Interviewer: The target is a cupin domain-containing protein from an unclassified Devosia, possibly one domain of it: MAPSITHPGFLAGAWRDFPFEPFHPGVEICRLHDEGEGGAVALLRYAKGASVPRHLHQGIETILVLEGGQSDDAGSYGAGALVINPTDTSHAVASAQGCVVLIIWAKPVLMLTS

The starting nanobody, numbered sequentially along its chain, is: EVQLVESGGGLVQPGGSLRLSCAASGSISSFNAVAWYRQAPGKGRELVAGITRSGFRFYADSVKGRFTISRDNAKNTLYLQMNSLRPEDTAVYYCAFVKAHFGSLINEYYWGQGTLVTVSS

Computed backbone of the complex, before any changes:
Amino acid sequence: MAPSITHPGFLAGAWRDFPFEPFHPGVEICRLHDEGEGGAVALLRYAKGASVPRHLHQGIETILVLEGGQSDDAGSYGAGALVINPTDTSHAVASAQGCVVLIIWAKPVLMLTS
Amino acid sequence: EVQLVESGGGLVQPGGSLRLSCAASGSISSFNAVAWYRQAPGKGRELVAGITRSGFRFYADSVKGRFTISRDNAKNTLYLQMNSLRPEDTAVYYCAFVKAHFGSLINEYYWGQGTLVTVSS
Repeated sequence: MAPSITHPGFLAGAWRDFPFEPFHPGVEICRLHDEGEGGAVALLRYAKGASVPRHLHQGIETILVLEGGQSDDAGSYGAGALVINPTDTSHAVASAQGCVVLIIWAKPVLMLTS
Repeated sequence: EVQLVESGGGLVQPGGSLRLSCAASGSISSFNAVAWYRQAPGKGRELVAGITRSGFRFYADSVKGRFTISRDNAKNTLYLQMNSLRPEDTAVYYCAFVKAHFGSLINEYYWGQGTLVTVSS
């Protein structure tokens, strides 16, 4: 039986030392855990002014904003916001000030732009 | 190996209708969606409509209310009913299998060869 993966001090800022890598122009990712069909857990770090094009959520996407903020058509979300994107919804995301979010994907997103 | 064959393109007057078909063969169980894209001369390829494995349908804003996507699982065939056609709908229409990757913002596409739709007087 594999043990739990723990990150002590996570909300206190321990994630600041985690390894980020390029993901999308202006957006970096730290992949915390990936089980394929079982889902994935990651951090996304948006540079100031970065955005992610319109995409479809093929399963529930859960976002906790750790720092800064991001926005979509439905609203703006600052640090401490918990955002749940239900299956079969879509949005584009922008971060005017930059942000770091915890993101939990039940399924991969499907990009709706070419 | 996966193969997609489009049919149903042709010349039609503005306001007219066409129905495109996409017959699929090969292993299709690993794809997240099947979709129609189109490419007008000198432009990039753009999404028109798609349907996920679960049956969720999605459309580009420019075609909502005019185009309807459907599929026949028994025949492994995807359809695009195009009504109220306009000159700006003129393009080569491609059927594609679409595969999404976990944590990736880049879809993987497997394309058919395309079928030409011309809308003109």

Designer: Every structure and binding outcome here is computed, not measured.

Interviewer: Is F56L, in the binder's CDR2, likely to reinforce the interaction?

Designer: No, it likely undermines it. Leucine still lies against target L56 and D88, so the partners don't explain the loss. Perhaps a flat ring covers them better.

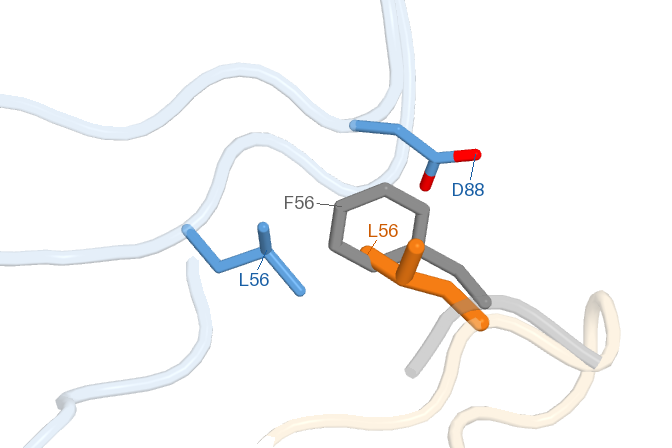
F56L beside target L56 and D88, with the old side chain gray, the new one orange and target residues blue. Throughout, dashed lines are the polar contacts of just the one model drawn; the text follows the consensus of the predictions, so the two can differ.

Interviewer: What is the predicted effect of A100G in CDR3?

Designer: None. Alanine rests on target P108 and L110, while glycine only grazes that stretch. Binder F58 loses target L110, but binder N32 picks it up and hydrogen-bonds to target Q58, possibly compensating. Alanine stays.

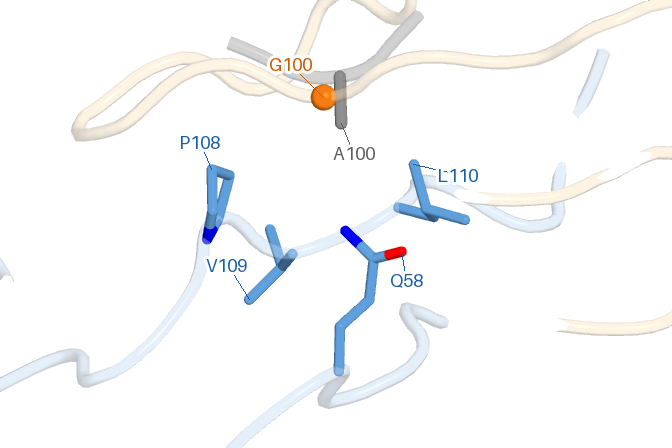
A100G with target Q58, P108, V109 and L110.

Interviewer: Suppose A100I+N107M, both in CDR3, were present. Would binding be poorer?

Designer: Yes, far poorer by prediction, with no reliable placement on the target. Isoleucine may crowd alanine's spot, and methionine cannot make asparagine's side-chain hydrogen bond to the target M111 backbone. Either could be responsible.

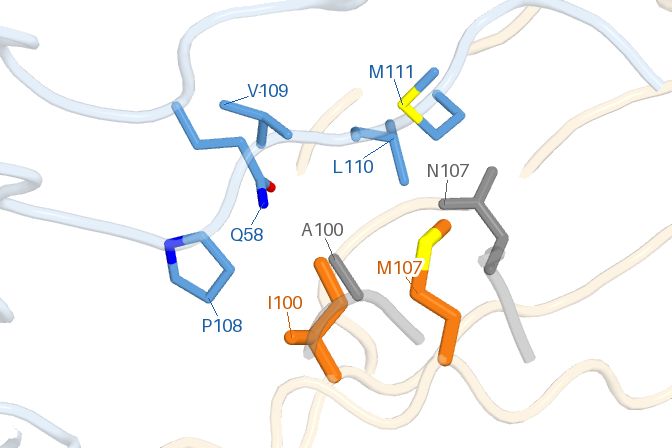
A100I+N107M laid onto the earlier design's pose, near target P108, L110 and M111.

Interviewer: Does G103F in CDR3 impair binding?

Designer: No, predicted binding improves. Glycine offers just a backbone hydrogen bond to target R31. Phenylalanine gives that up but nestles against target I29, R31, D34, A40 and W105, probably filling a partly hydrophobic space that glycine leaves empty. This becomes the best design so far.

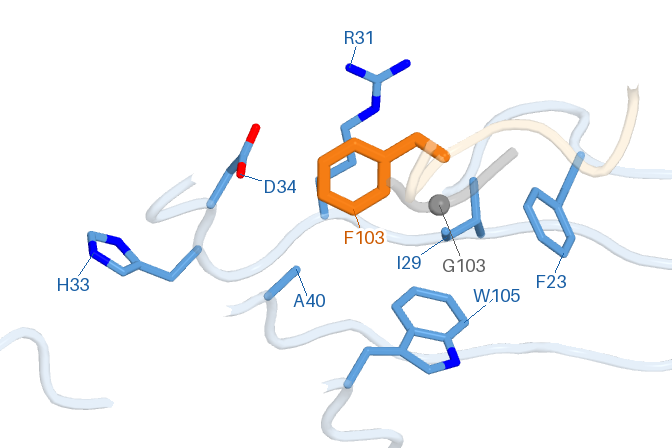
G103F among target I29, R31, D34, A40 and W105.

Interviewer: Briefly, how does F103M+N107T change binding?

Designer: It severely erodes predicted binding, and no dependable pose emerges. Flexible methionine may replace the ring poorly, or threonine may be too short to reach the target M111 backbone. The trial cannot separate them.

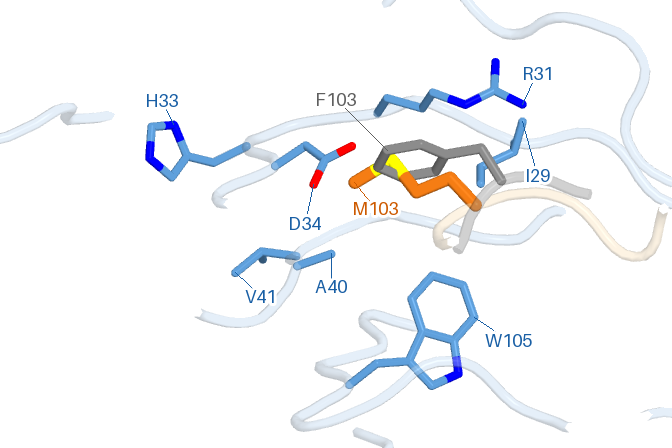
F103M with target I29, R31, D34, A40 and W105.

Interviewer: Is F58Y+N107Q, in CDR2 and CDR3, likely to reinforce the interaction?

Designer: Yes, it likely does. Binder Y58 keeps target L110 and L112 but leaves target L56. Glutamine preserves the hydrogen bond to the target M111 backbone and also reaches target L110, as does binder A33. Closer packing around that leucine may help, though neither swap earns the credit alone. Both join F103 in the best design so far.

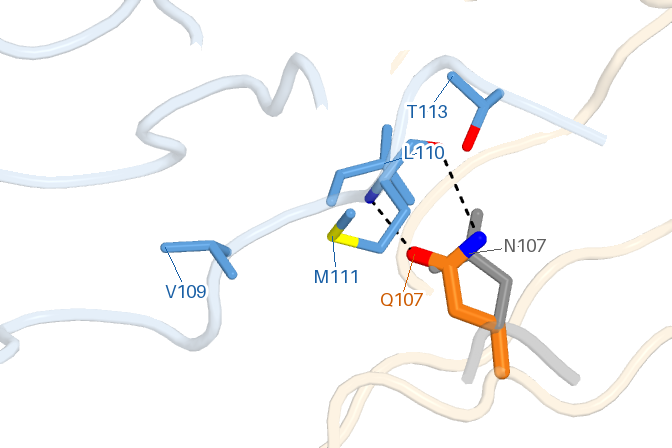
N107Q beside target V109, L110, M111 and T113.

Interviewer: Give me a verdict on the predicted effect of F56Y+F102L.

Designer: Decline. Tyrosine meets the same target L56 and D88. In CDR3, binder F102 spreads across target G36, G39, A40 and W105 through P108, and leucine keeps all but A106. Reduced coverage is a plausible cause, but the tyrosine could contribute.

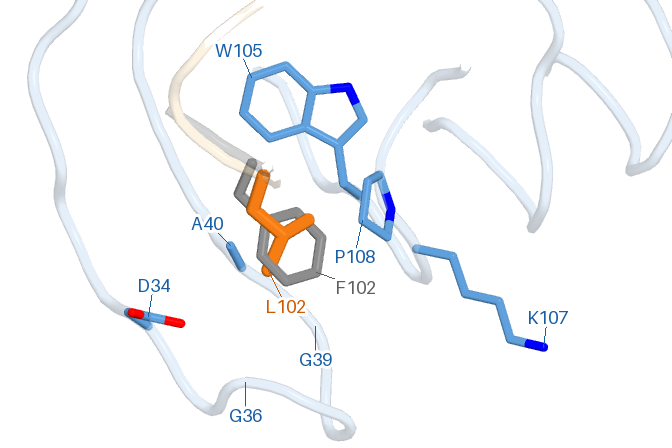
F102L with target G36, G39, A40, W105, K107 and P108.

Interviewer: Suppose the binder carried F56Y+F103G. Would it bind more poorly?

Designer: Yes, that is the prediction. Tyrosine again adds no partner. Glycine recovers its backbone bond to target R31 but surrenders the ring's packing, though binder F102 now reaches target D34. Given the earlier gain from G103F, I suspect the missing ring.

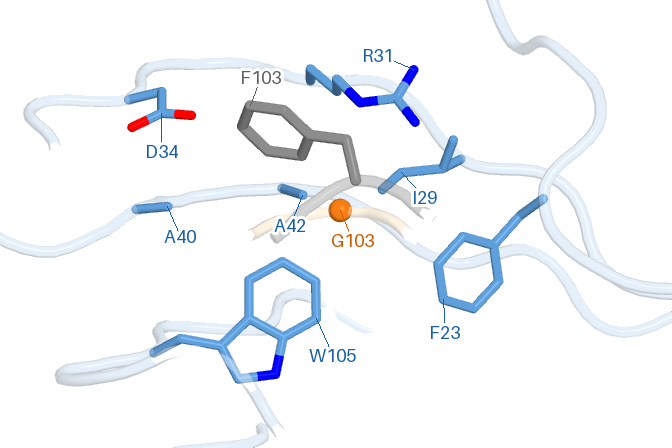
F103G among target I29, R31, D34, A40 and W105.

Interviewer: Does F102D impair binding?

Designer: Yes, modelled binding is impaired. Aspartate only brushes target P108, abandoning the ring's broad patch, which presumably suits a short, charged group poorly. Neighbors shift too: binder F103 trades packing on target I29 and R31 for G36 and a backbone bond to R31, and binder L105 loses target V52.

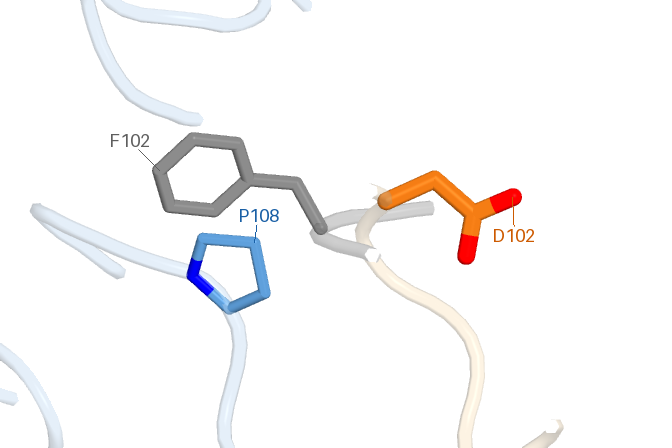
F102D near target P108, with the old binder laid onto the new pose.

Interviewer: What does S104V+L105Y in CDR3 do to binding?

Designer: It sharply erodes predicted binding. Binder position 104 makes only glancing contact either way. Binder L105 sits among target F23, H24, V52 and M111, whereas tyrosine loses F23 and V52 and meets P53. The ring may be too large there, although valine could also disturb the loop.

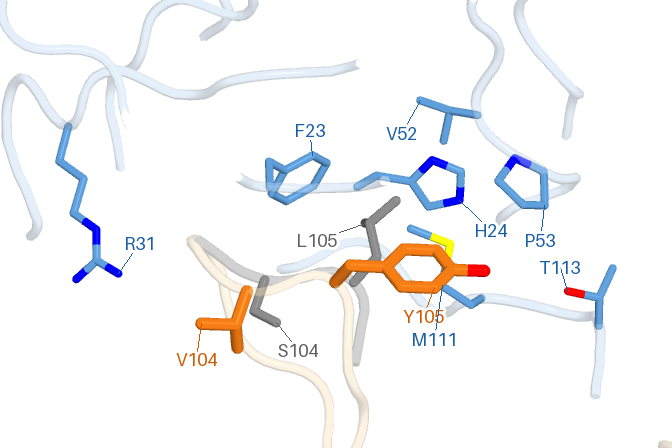
S104V+L105Y with target F23, H24, V52, P53 and M111.

Interviewer: Is T52S+F56Y in CDR2 likely to reinforce the interaction?

Designer: Yes, likely so. Serine, like threonine, hardly touches target L56 and L110. But binder Y56 now adds a hydrogen bond to target S90, and binder S54 forms one to target D88. Neither appears in the earlier tyrosine trials, so the smaller serine may let the loop settle differently. Both swaps enter the best design so far.

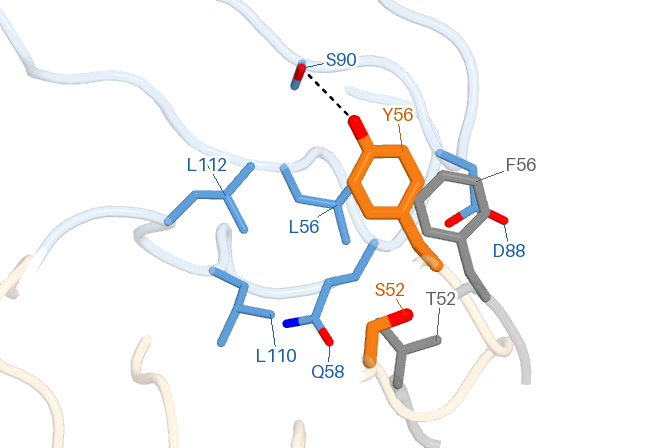
T52S+F56Y with target L56, D88, S90 and L110.

Interviewer: What is the expected consequence of N32Y in CDR1?

Designer: Decline, and a large one. Binder N32 by now both touches and hydrogen-bonds to target Q58. Tyrosine leaves it for target P108. Binder Y56 also loses its bond to target S90, and binder A100 loses target L110, suggesting that the bulky ring unsettles nearby contacts.

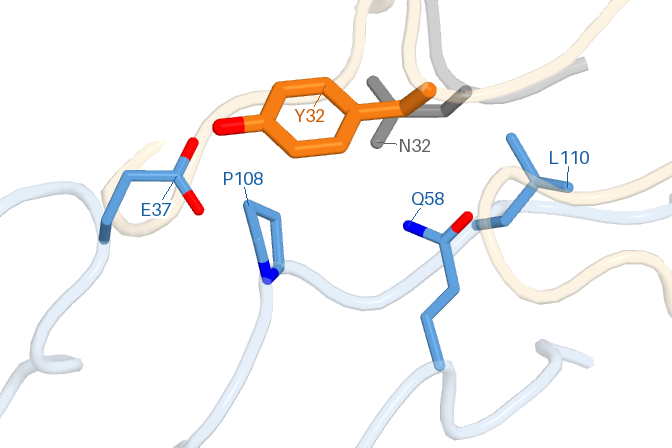
N32Y with target E37, Q58, P108 and L110.

Interviewer: Suppose L105D were present. Would this be a poorer binder?

Designer: Yes, poorer in the model. Aspartate stays against target F23 and H24, even hydrogen-bonding to the histidine, but loses target V52 and M111. One polar bond apparently cannot repay the lost hydrophobic packing and the cost of partly burying a charge.

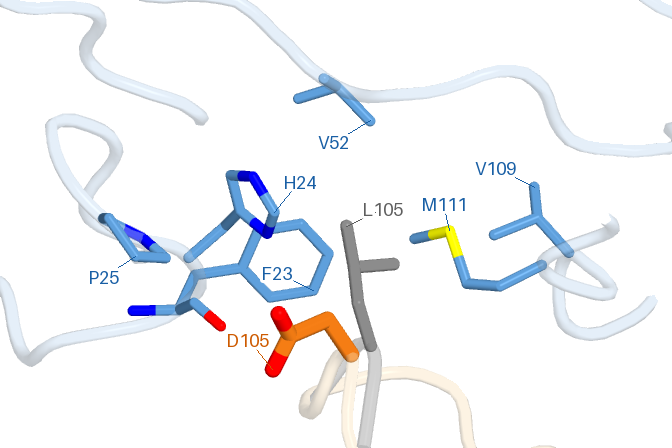
L105D with target F23, H24, V52 and M111.

Interviewer: Does Y56F+F103P impair binding?

Designer: Yes, the prediction is weaker binding. Binder F56 retains only target L56, losing D88 and the bond to S90. Proline touches target I29, R31 and W105, with a backbone bond to R31, but misses D34 and A40. Both sites lose contacts, so either may matter.

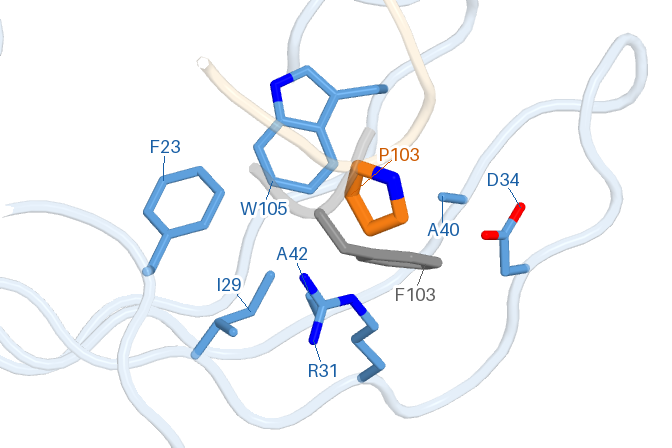
F103P among target I29, R31, D34, A40 and W105.

Interviewer: How does S52D+L105T change binding?

Designer: It greatly erodes predicted binding. Aspartate reaches target L56 but sits close to target D88, where like charges should repel. The bonds from binder S54 to target D88 and binder N32 to target Q58 disappear. Threonine gains hydrogen bonds to target H24 and the F23 backbone yet loses V52. I suspect the charge clash, without being able to isolate it.

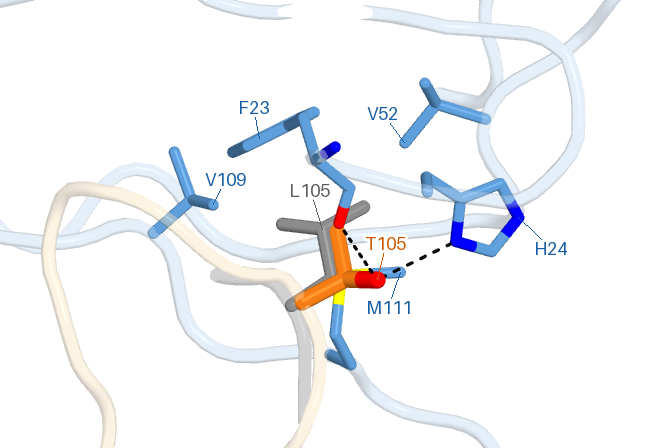
L105T with target F23, H24, V52 and M111.

Interviewer: Is F102H+F103Y likely to reinforce the interaction?

Designer: No, it likely weakens it. Histidine hydrogen-bonds to the target G36 backbone while losing A106. Tyrosine keeps phenylalanine's partners and adds target A42, plus bonds to the H33 and V41 backbones. The contacts don't explain the decline, though stripping water from polar groups may cost more than the bonds return.

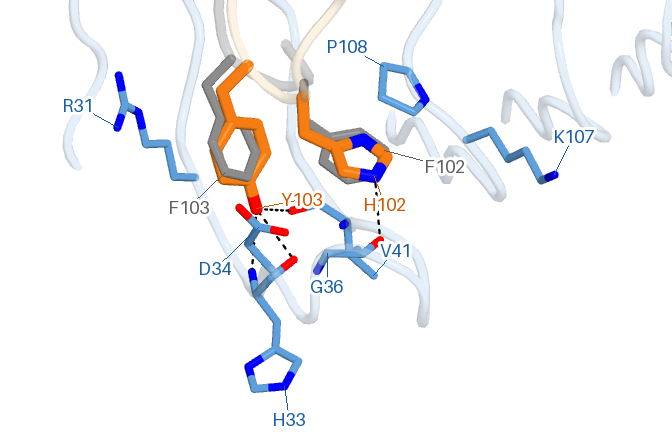
F102H+F103Y with target H33, G36, V41, K107 and P108.

Interviewer: A verdict on the predicted effect of Y56T+F102L?

Designer: Decline. Threonine keeps target L56 but loses D88 and the bond to S90, while leucine drops target G39 and A106. Both replace a ring with something smaller, so the loss could come from either.

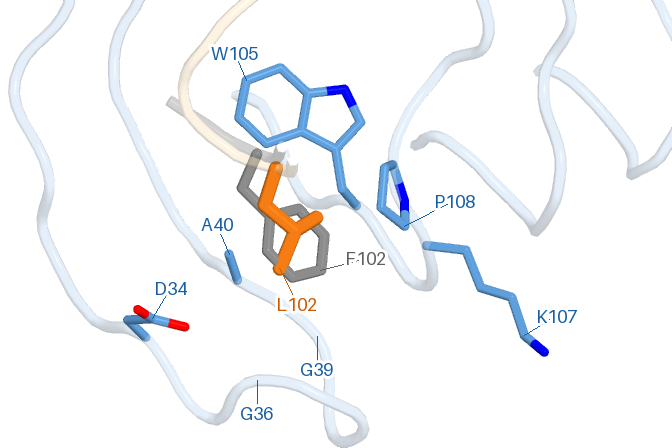
F102L with target G36, G39, A40, W105, K107 and P108.

Interviewer: Suppose F102W+L105V were present. Would binding be poorer?

Designer: Yes, it is predicted to be. Tryptophan, despite its size, loses target G36 and A106. The shorter valine misses target V52, and binder Y58 loses target L110. Shape seems to matter as well as hydrophobicity, though the swaps' effects are entangled.

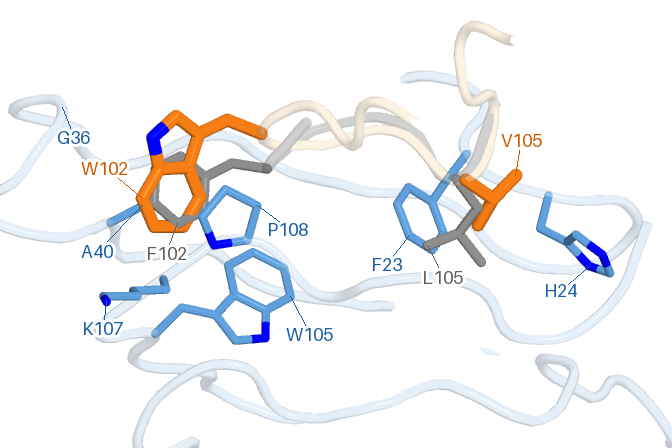
F102W+L105V with target F23, H24, A40, W105 and P108.

Interviewer: Which design comes out best overall?

Designer: The one carrying T52S+F56Y+F58Y+G103F+N107Q. It is predicted to bind far better than the start, with a confidently modelled interface. Its sequence is: EVQLVESGGGLVQPGGSLRLSCAASGSISSFNAVAWYRQAPGKGRELVAGISRSGYRYYADSVKGRFTISRDNAKNTLYLQMNSLRPEDTAVYYCAFVKAHFFSLIQEYYWGQGTLVTVSS

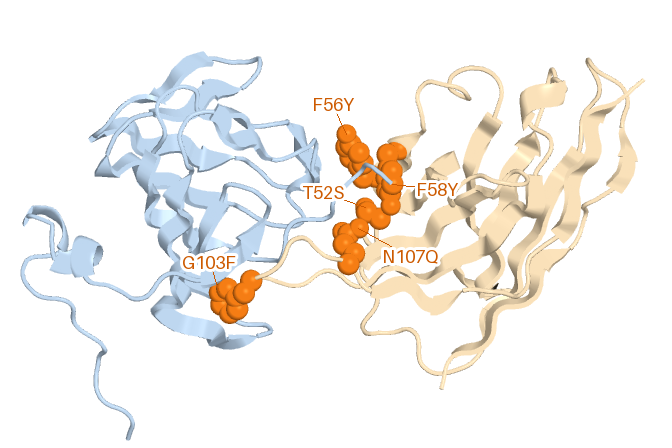
The final complex, with the target pale blue, the binder pale orange and side chains that differ from the start as orange spheres.

Interviewer: What does this target want from a binder?

Designer: The predictions favor a hydrophobic CDR3: phenylalanine at 102 across target G36, G39, A40 and W105 through P108, phenylalanine at 103 against target I29, R31 and W105, and leucine at 105 reaching target V52 and M111. They also favor a small residue at binder 100 and an amide, here glutamine, at 107 to bond with the target M111 backbone.

In CDR2, they favor tyrosine at 56 paired with serine at 52, a combination that brings hydrogen bonds to target S90 and, through binder S54, to target D88. Binder Y58 covers target L110 and L112, and in CDR1, N32 pairs with target Q58.

They argue against aspartate at binder 102 or 105, tyrosine at 32 and leucine at 56. Less certainly, since those swaps come in pairs, they disfavor negative charge near target D88 and trading the hydrophobic CDR3 side chains for extra hydrogen bonds.